Researcher: The target is a phage tail assembly protein from Burkholderiaceae, possibly just one domain of it, and the binder is a nanobody.

Target sequence: MNQPDEKTIPLRKPVKLGSGESEVVYDKLPLREPTAGELDKATSTGGSNIGIGITLIHLVSGLPKSAVEKLSQRDFAEANEYLAGFTDDGPTASAT

Starting nanobody: EVQLVESGGGLVQAGGSLRLSCVASGITISGDSMAWYRQPPGNERDWVATILDDFTRYADSVKGRFTVSRDNAKNTLYLQMNSLEPEDTATYYCWDDEHEIWGQGTLVTVSS

What is the site like?

Modeller: It spans helices, strands and loops, with a mix of charged, polar and hydrophobic side chains. All structures and outcomes here come from computational predictions, with nothing measured. Residues are numbered sequentially along each chain, without an antibody scheme.

Researcher: Call the best design so far the template. The starting one has no reliable pose, so no contacts can be assigned to its Phe55 in CDR2 or Glu100 in CDR3. Rate F55Y/E100Y: helps, hurts, or neutral?

Modeller: Hurts, by prediction. The pose stays uncertain, so contacts can't say why.

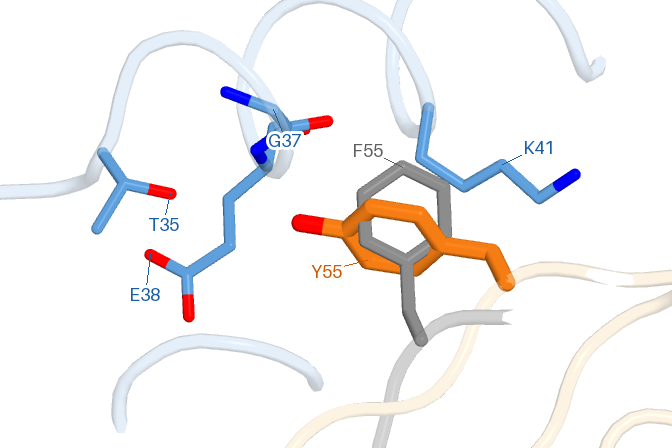
F55Y, with the old side chain gray, the new one orange, and target Thr35, Gly37, Glu38 and Lys41 blue. In every panel, a dashed line is a polar contact in that particular model; the text counts only contacts that most of the models share.

Researcher: Leu52 and Asp53 in CDR2 also lack assignable partners. Is L52I/D53N neutral as far as binding goes?

Modeller: No, it's predicted to be detrimental, again with no dependable pose to interpret.

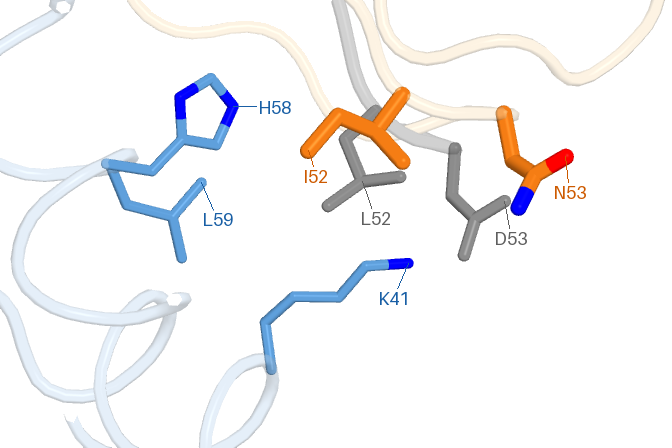
L52I/D53N with target Lys41, His58 and Leu59.

Researcher: Does F55D/R57N, at two equally unplaced CDR2 residues, reduce affinity?

Modeller: No, predicted affinity increases, and this becomes the template. A pose emerges: binder Asp55 forms a salt bridge with target Lys41, and binder Asn57 rests against that lysine and target Leu59. Adding an acid and removing an arginine probably suits the lysine's positive charge, though neither substitution can be credited alone.

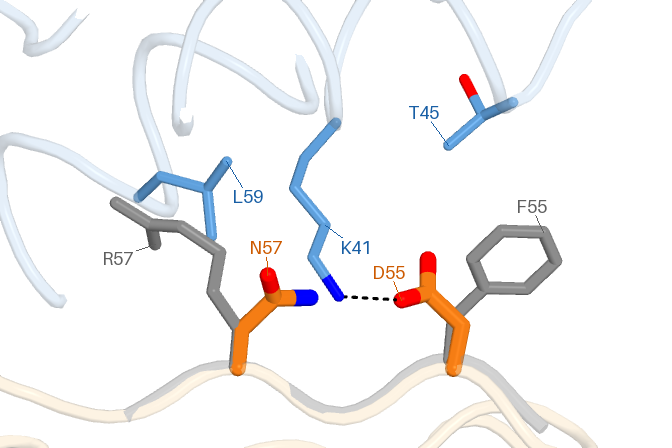
F55D/R57N with target Lys41, Thr45 and Leu59, the old binder overlaid on the new pose.

Researcher: Asp32 in CDR1 and His99 in CDR3 have no lasting target contact. Does D32E/H99N help, hurt, or do neither?

Modeller: It hurts predicted binding. Neither replacement engages the target, so contacts don't explain the loss.

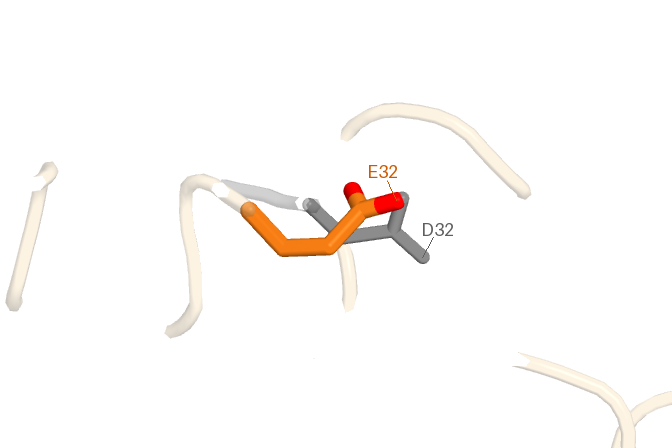
D32E, with no target residue near enough to draw.

Researcher: Binder Asn57 lies against target Lys41 and Leu59, while binder Glu100 touches target Ser66 and forms a salt bridge with its Lys70. Is N57Y/E100Y neutral?

Modeller: Yes, about neutral in the prediction, so the template stays. Both tyrosines keep the same neighbours, although the Lys70 salt bridge goes, as does binder Thr56's backbone hydrogen bond to target Lys41. Aromatic packing may offset those losses.

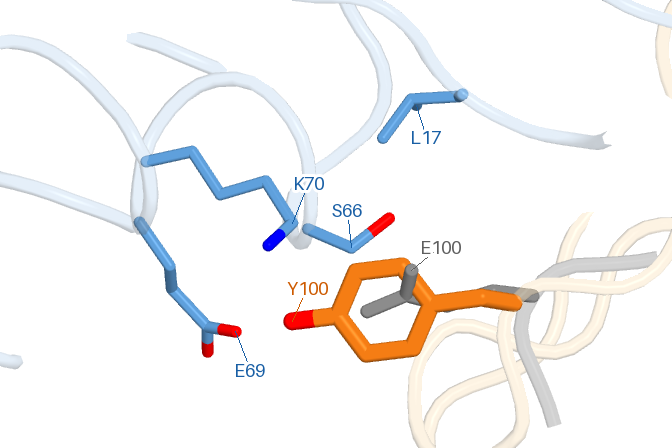
E100Y with target Leu17, Ser66, Glu69 and Lys70.

Researcher: Thr50 in CDR2 hydrogen-bonds to target His58, and Trp95 in CDR3 sits against target Leu17 and Pro64. Does T50N/W95R reduce affinity?

Modeller: Yes, predicted affinity falls sharply, and the pose becomes unreliable. Arginine is probably a poor replacement for a broad ring on that hydrophobic patch, but the change at binder position 50 may contribute.

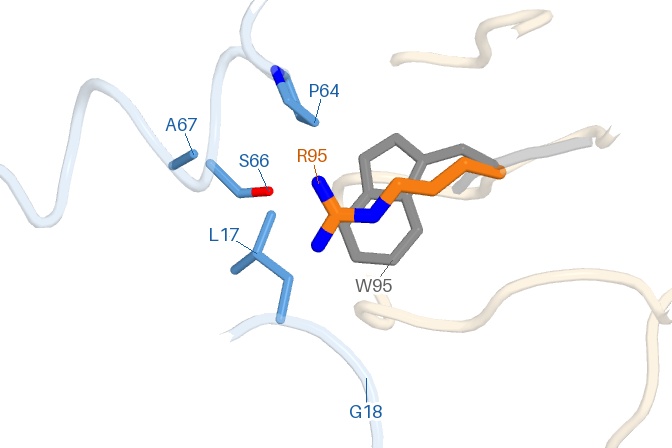
W95R overlaid on the earlier pose, with target Leu17, Pro64 and Ser66.

Researcher: Binder Asp97 touches target Lys65, hydrogen-bonds to the backbone there and at Ser66, and makes a further bond to that serine. Binder Asn57 meets target Lys41 and Leu59. How would you rate N57T/D97I?

Modeller: It's predicted to hurt badly, leaving no trustworthy pose. Aspartate can accept hydrogen bonds from backbone amides and isoleucine's side chain cannot. That is a plausible cause, though it isn't separated from N57T.

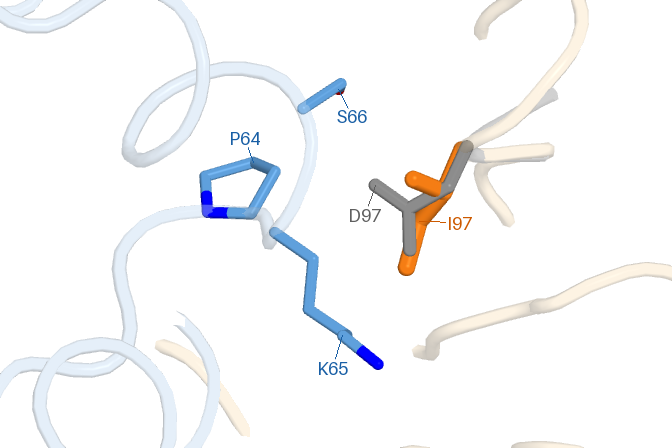
D97I overlaid on the earlier pose, with target Pro64, Lys65 and Ser66.

Researcher: Ser30 and Gly31 in CDR1 make no consistent target contact. Is S30P/G31S a neutral change?

Modeller: No, it's computed to be beneficial, and both substitutions join the template. Neither new residue engages the target, but binder Leu52 now reaches target Lys65. Adding proline and removing glycine both restrict the backbone, so a stiffer loop may help indirectly.

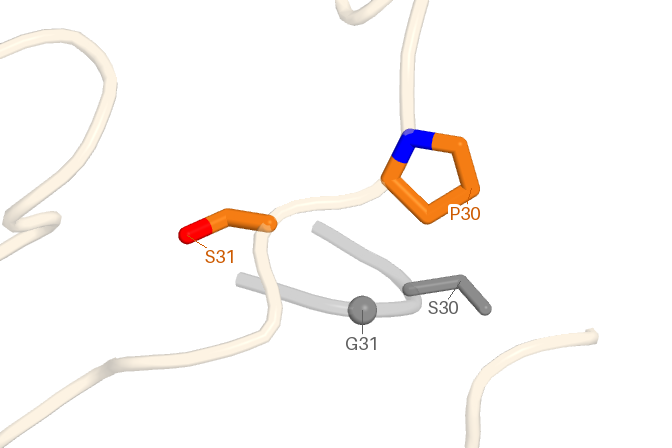
S30P/G31S, with no target residue close enough to show.

Researcher: Binder Asp55 pairs with target Lys41, while binder His99 has no regular partner. Does D55F/H99N reduce affinity?

Modeller: Yes, modelled affinity decreases. Binder Asn99 stays free, and Phe55 covers target Gly37, Glu38, Lys41 and Leu59 without the salt bridge. Target His58 trades binder Trp47 and Thr50 for a hydrogen bond with binder Ser33, and binder Leu52 leaves target Lys65 for Lys41. The new packing apparently doesn't repay what is lost.

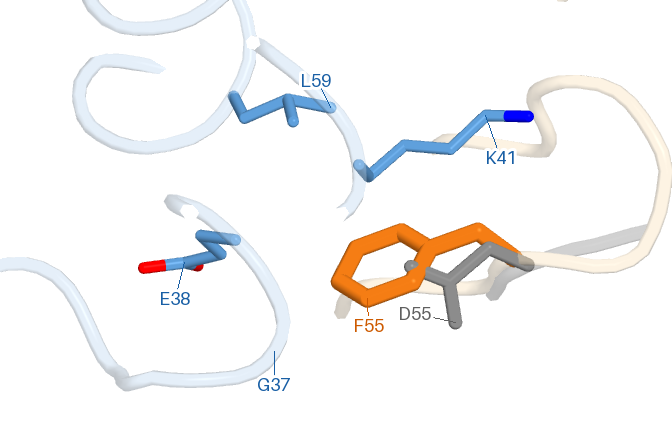
D55F with target Gly37, Glu38, Lys41 and Leu59, the old binder overlaid on the new pose.

Researcher: Binder Leu52 leans on target Thr45 and Lys65, and binder Thr56 makes a backbone hydrogen bond to target Lys41. Rate L52K/T56I: helps, hurts, or neutral?

Modeller: Hurts, as modelled. Binder Lys52 only grazes target Lys65, and binder Ile56 just brushes target Lys41, without the hydrogen bond. Placing one lysine beside another probably swaps useful packing for repulsion.

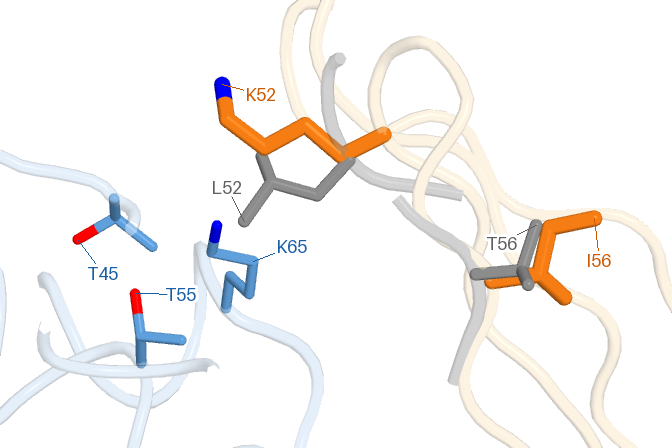
L52K/T56I with target Thr45, Thr55 and Lys65.

Researcher: Binder Thr50 touches and hydrogen-bonds to target His58, and binder Asp55 has its salt bridge. Is T50A/D55P neutral for binding?

Modeller: No, it's predicted to be strongly detrimental. Neither replacement holds a contact, and binder Trp47, Leu52 and Thr56 lose their links to target His58, Lys65 and Lys41, respectively. Both polar groups are gone, and proline may also distort CDR2.

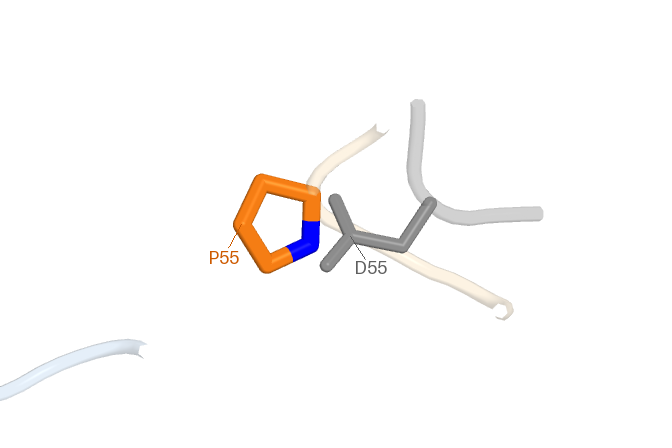
D55P, the old binder overlaid on the new pose, with no target residue near enough to draw.

Researcher: I29G/D55V changes Ile29 in CDR1, which has no stable target contact, and the aspartate paired with target Lys41. Does it reduce affinity?

Modeller: Yes, expected affinity drops greatly. Binder Val55 touches that lysine but can't balance its charge. Binder Asn57 loses its hydrogen bond to it, and binder Asp97 stops packing against target Ser66. Glycine might also loosen CDR1.

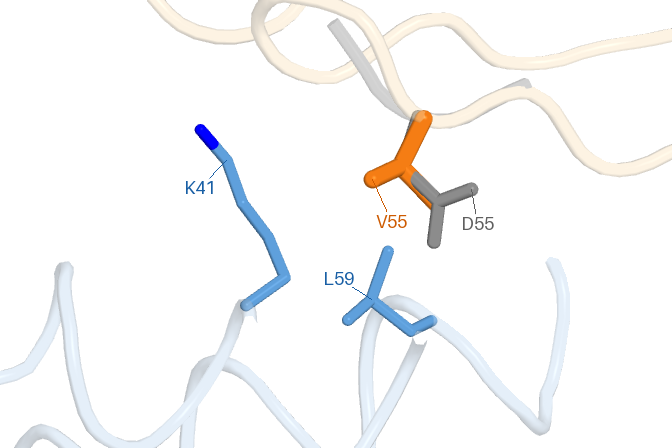
D55V with target Lys41 and Leu59, the old binder overlaid on the new pose.

Researcher: Binder Leu52 contacts target Thr45 and Lys65, and binder Asp55 pairs with target Lys41. What's your rating for L52G/D55N?

Modeller: It hurts predicted binding severely. Both positions disengage, and binder Asp97 loses its packing against target Lys65 and Ser66. Asparagine has roughly aspartate's shape without the charge, which suggests charge matters, but losing the leucine side chain could matter as much.

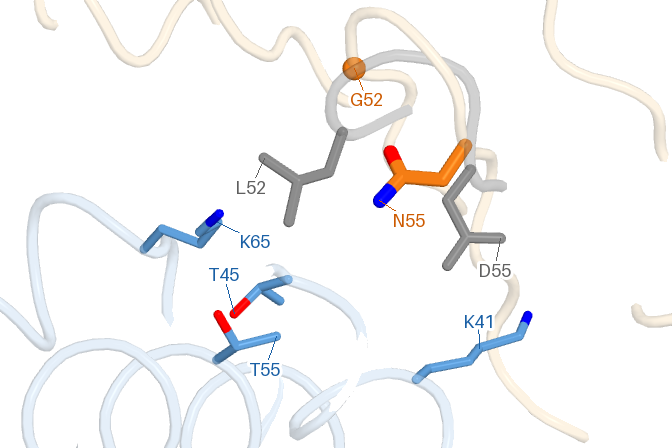
L52G/D55N with target Lys41, Thr45, Thr55 and Lys65.

Researcher: Glu98 and His99 in CDR3 have no persistent target partners. Is E98D/H99N neutral?

Modeller: No, it's predicted to be beneficial, and it becomes the template. The new residues have no partners either, so contacts don't explain the gain. H99N also appears in two poorer designs, always with another substitution, so its own effect is unclear.

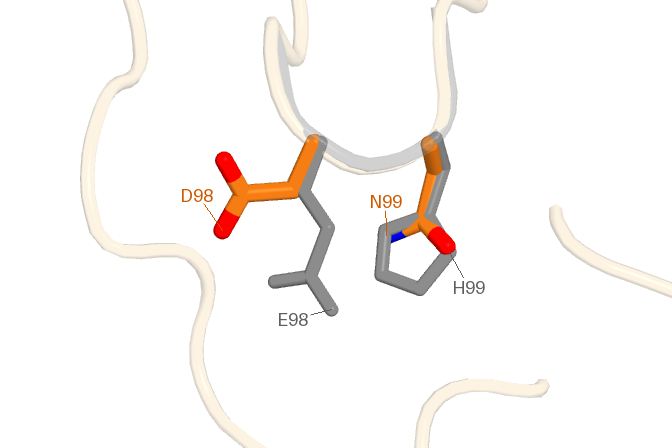
E98D/H99N, with no target residue within drawing range.

Researcher: Binder Ser31 holds no target contact, while binder Asp55 still pairs with target Lys41. Does S31L/D55F lower affinity?

Modeller: Yes, computed affinity falls a long way. Binder Leu31 stays free, and Phe55 again covers target Gly37, Glu38, Lys41 and Leu59. Binder Asp53 takes over the salt bridge, and Asn57 hydrogen-bonds to target Glu38. But binder Trp47 and Thr50 release target His58, and binder Leu52 leaves target Thr45 for Lys41. Both D55F designs lose those histidine contacts, suggesting that the ring shifts the interface unfavorably.

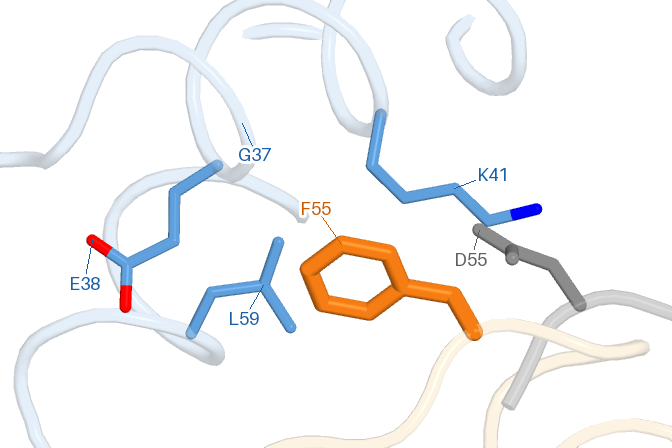
D55F with target Gly37, Glu38, Lys41 and Leu59.

Researcher: Binder Pro30 has no steady partner, and binder Asn57 hydrogen-bonds to target Lys41 while touching it and Leu59. Rate P30S/N57R, which restores two starting residues.

Modeller: It's expected to hurt greatly, and the pose is no longer dependable. Arginine probably puts unwelcome bulk and positive charge beside target Lys41, though losing the proline may add to the cost.

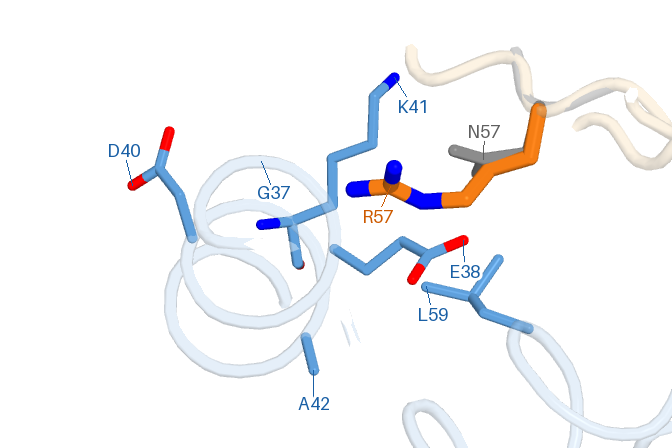
N57R overlaid on the earlier pose, with target Glu38, Asp40, Lys41 and Leu59.

Researcher: Ser33 in CDR1 only skims target Lys65, and binder Asp55 bridges to target Lys41. Is S33Q/D55H neutral?

Modeller: No, it's highly detrimental in the prediction. Binder Gln33 settles against target Lys65, but binder His55 disengages. Binder Leu52 loses both its partners, Asn57 stops packing against target Lys41, and binder Asp97 ends up near the like-charged target Glu69. The lost salt bridge may be responsible, or glutamine may crowd out the leucine.

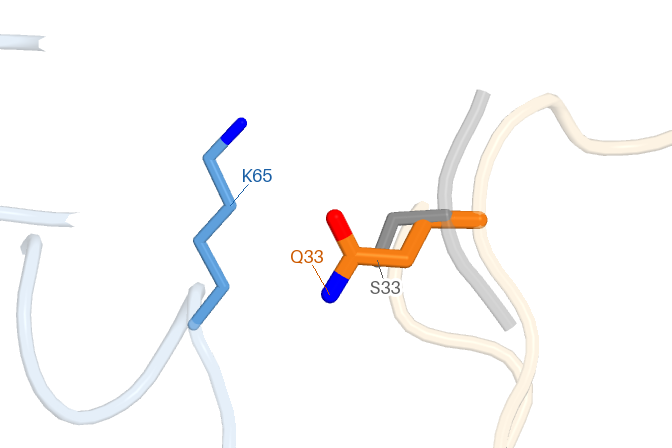
S33Q with target Lys65.

Researcher: Binder Thr50 bonds to target His58, and binder Leu52 rests on target Thr45 and Lys65. Does T50G/L52V reduce affinity?

Modeller: Yes, predicted affinity decreases steeply. Both positions lose contact, although binder Trp102 gains one with target Pro64. Glycine has no hydroxyl to offer the histidine, and valine is probably too short to replace leucine.

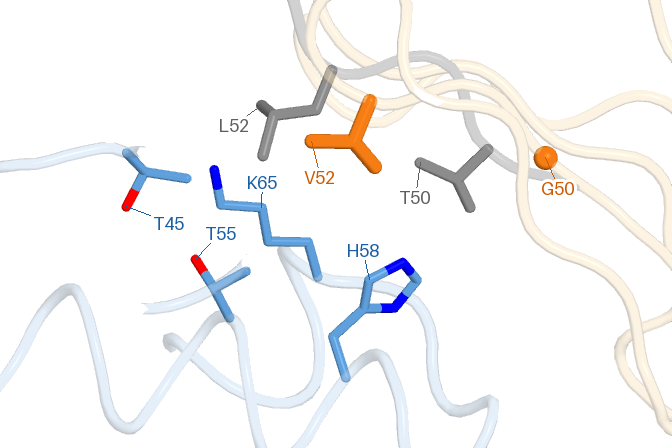
T50G/L52V with target Thr45, Thr55, His58 and Lys65.

Researcher: Which design is best overall?

Modeller: The one carrying F55D/R57N, S30P/G31S and E98D/H99N. It is predicted to bind far better than the start, with a confidently modelled interface.

Final sequence: EVQLVESGGGLVQAGGSLRLSCVASGITIPSDSMAWYRQPPGNERDWVATILDDDTNYADSVKGRFTVSRDNAKNTLYLQMNSLEPEDTATYYCWDDDNEIWGQGTLVTVSS

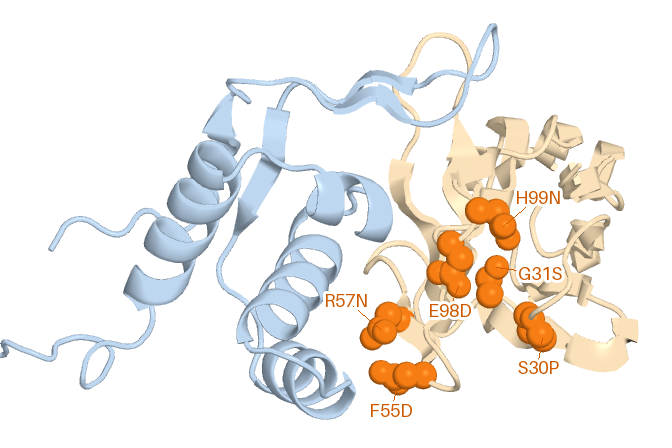
The final complex, with the target pale blue, the binder pale orange, and side chains that differ from the start as orange spheres.

Researcher: So what does this target want from a binder?

Modeller: The predictions favor acidic and polar groups around its lysines, supported by hydrophobic packing, though paired substitutions leave each position's role an inference. In CDR2, they favor Asp55 for target Lys41, an uncharged neighbour such as Asn57, Thr50's hydroxyl for target His58, and Leu52's nonpolar reach to target Thr45 and Lys65.

In CDR3, they favor Trp95's ring on target Leu17 and Pro64, and Asp97 accepting hydrogen bonds at target Lys65 and Ser66. Binder Glu100 pairs with target Lys70, although tyrosines at binder positions 57 and 100 are tolerated together. The framework also takes part: its Tyr37 and Trp47 meet the target around Gly62, and its Glu44 pairs with target Lys28. Loop positions outside the interface are worth varying too.

The predictions argue against positive charge at binder positions 52, 57 and 95, shrinking its Thr50 or Leu52, and giving up its Asp55 or Asp97, even when the replacement makes new contacts.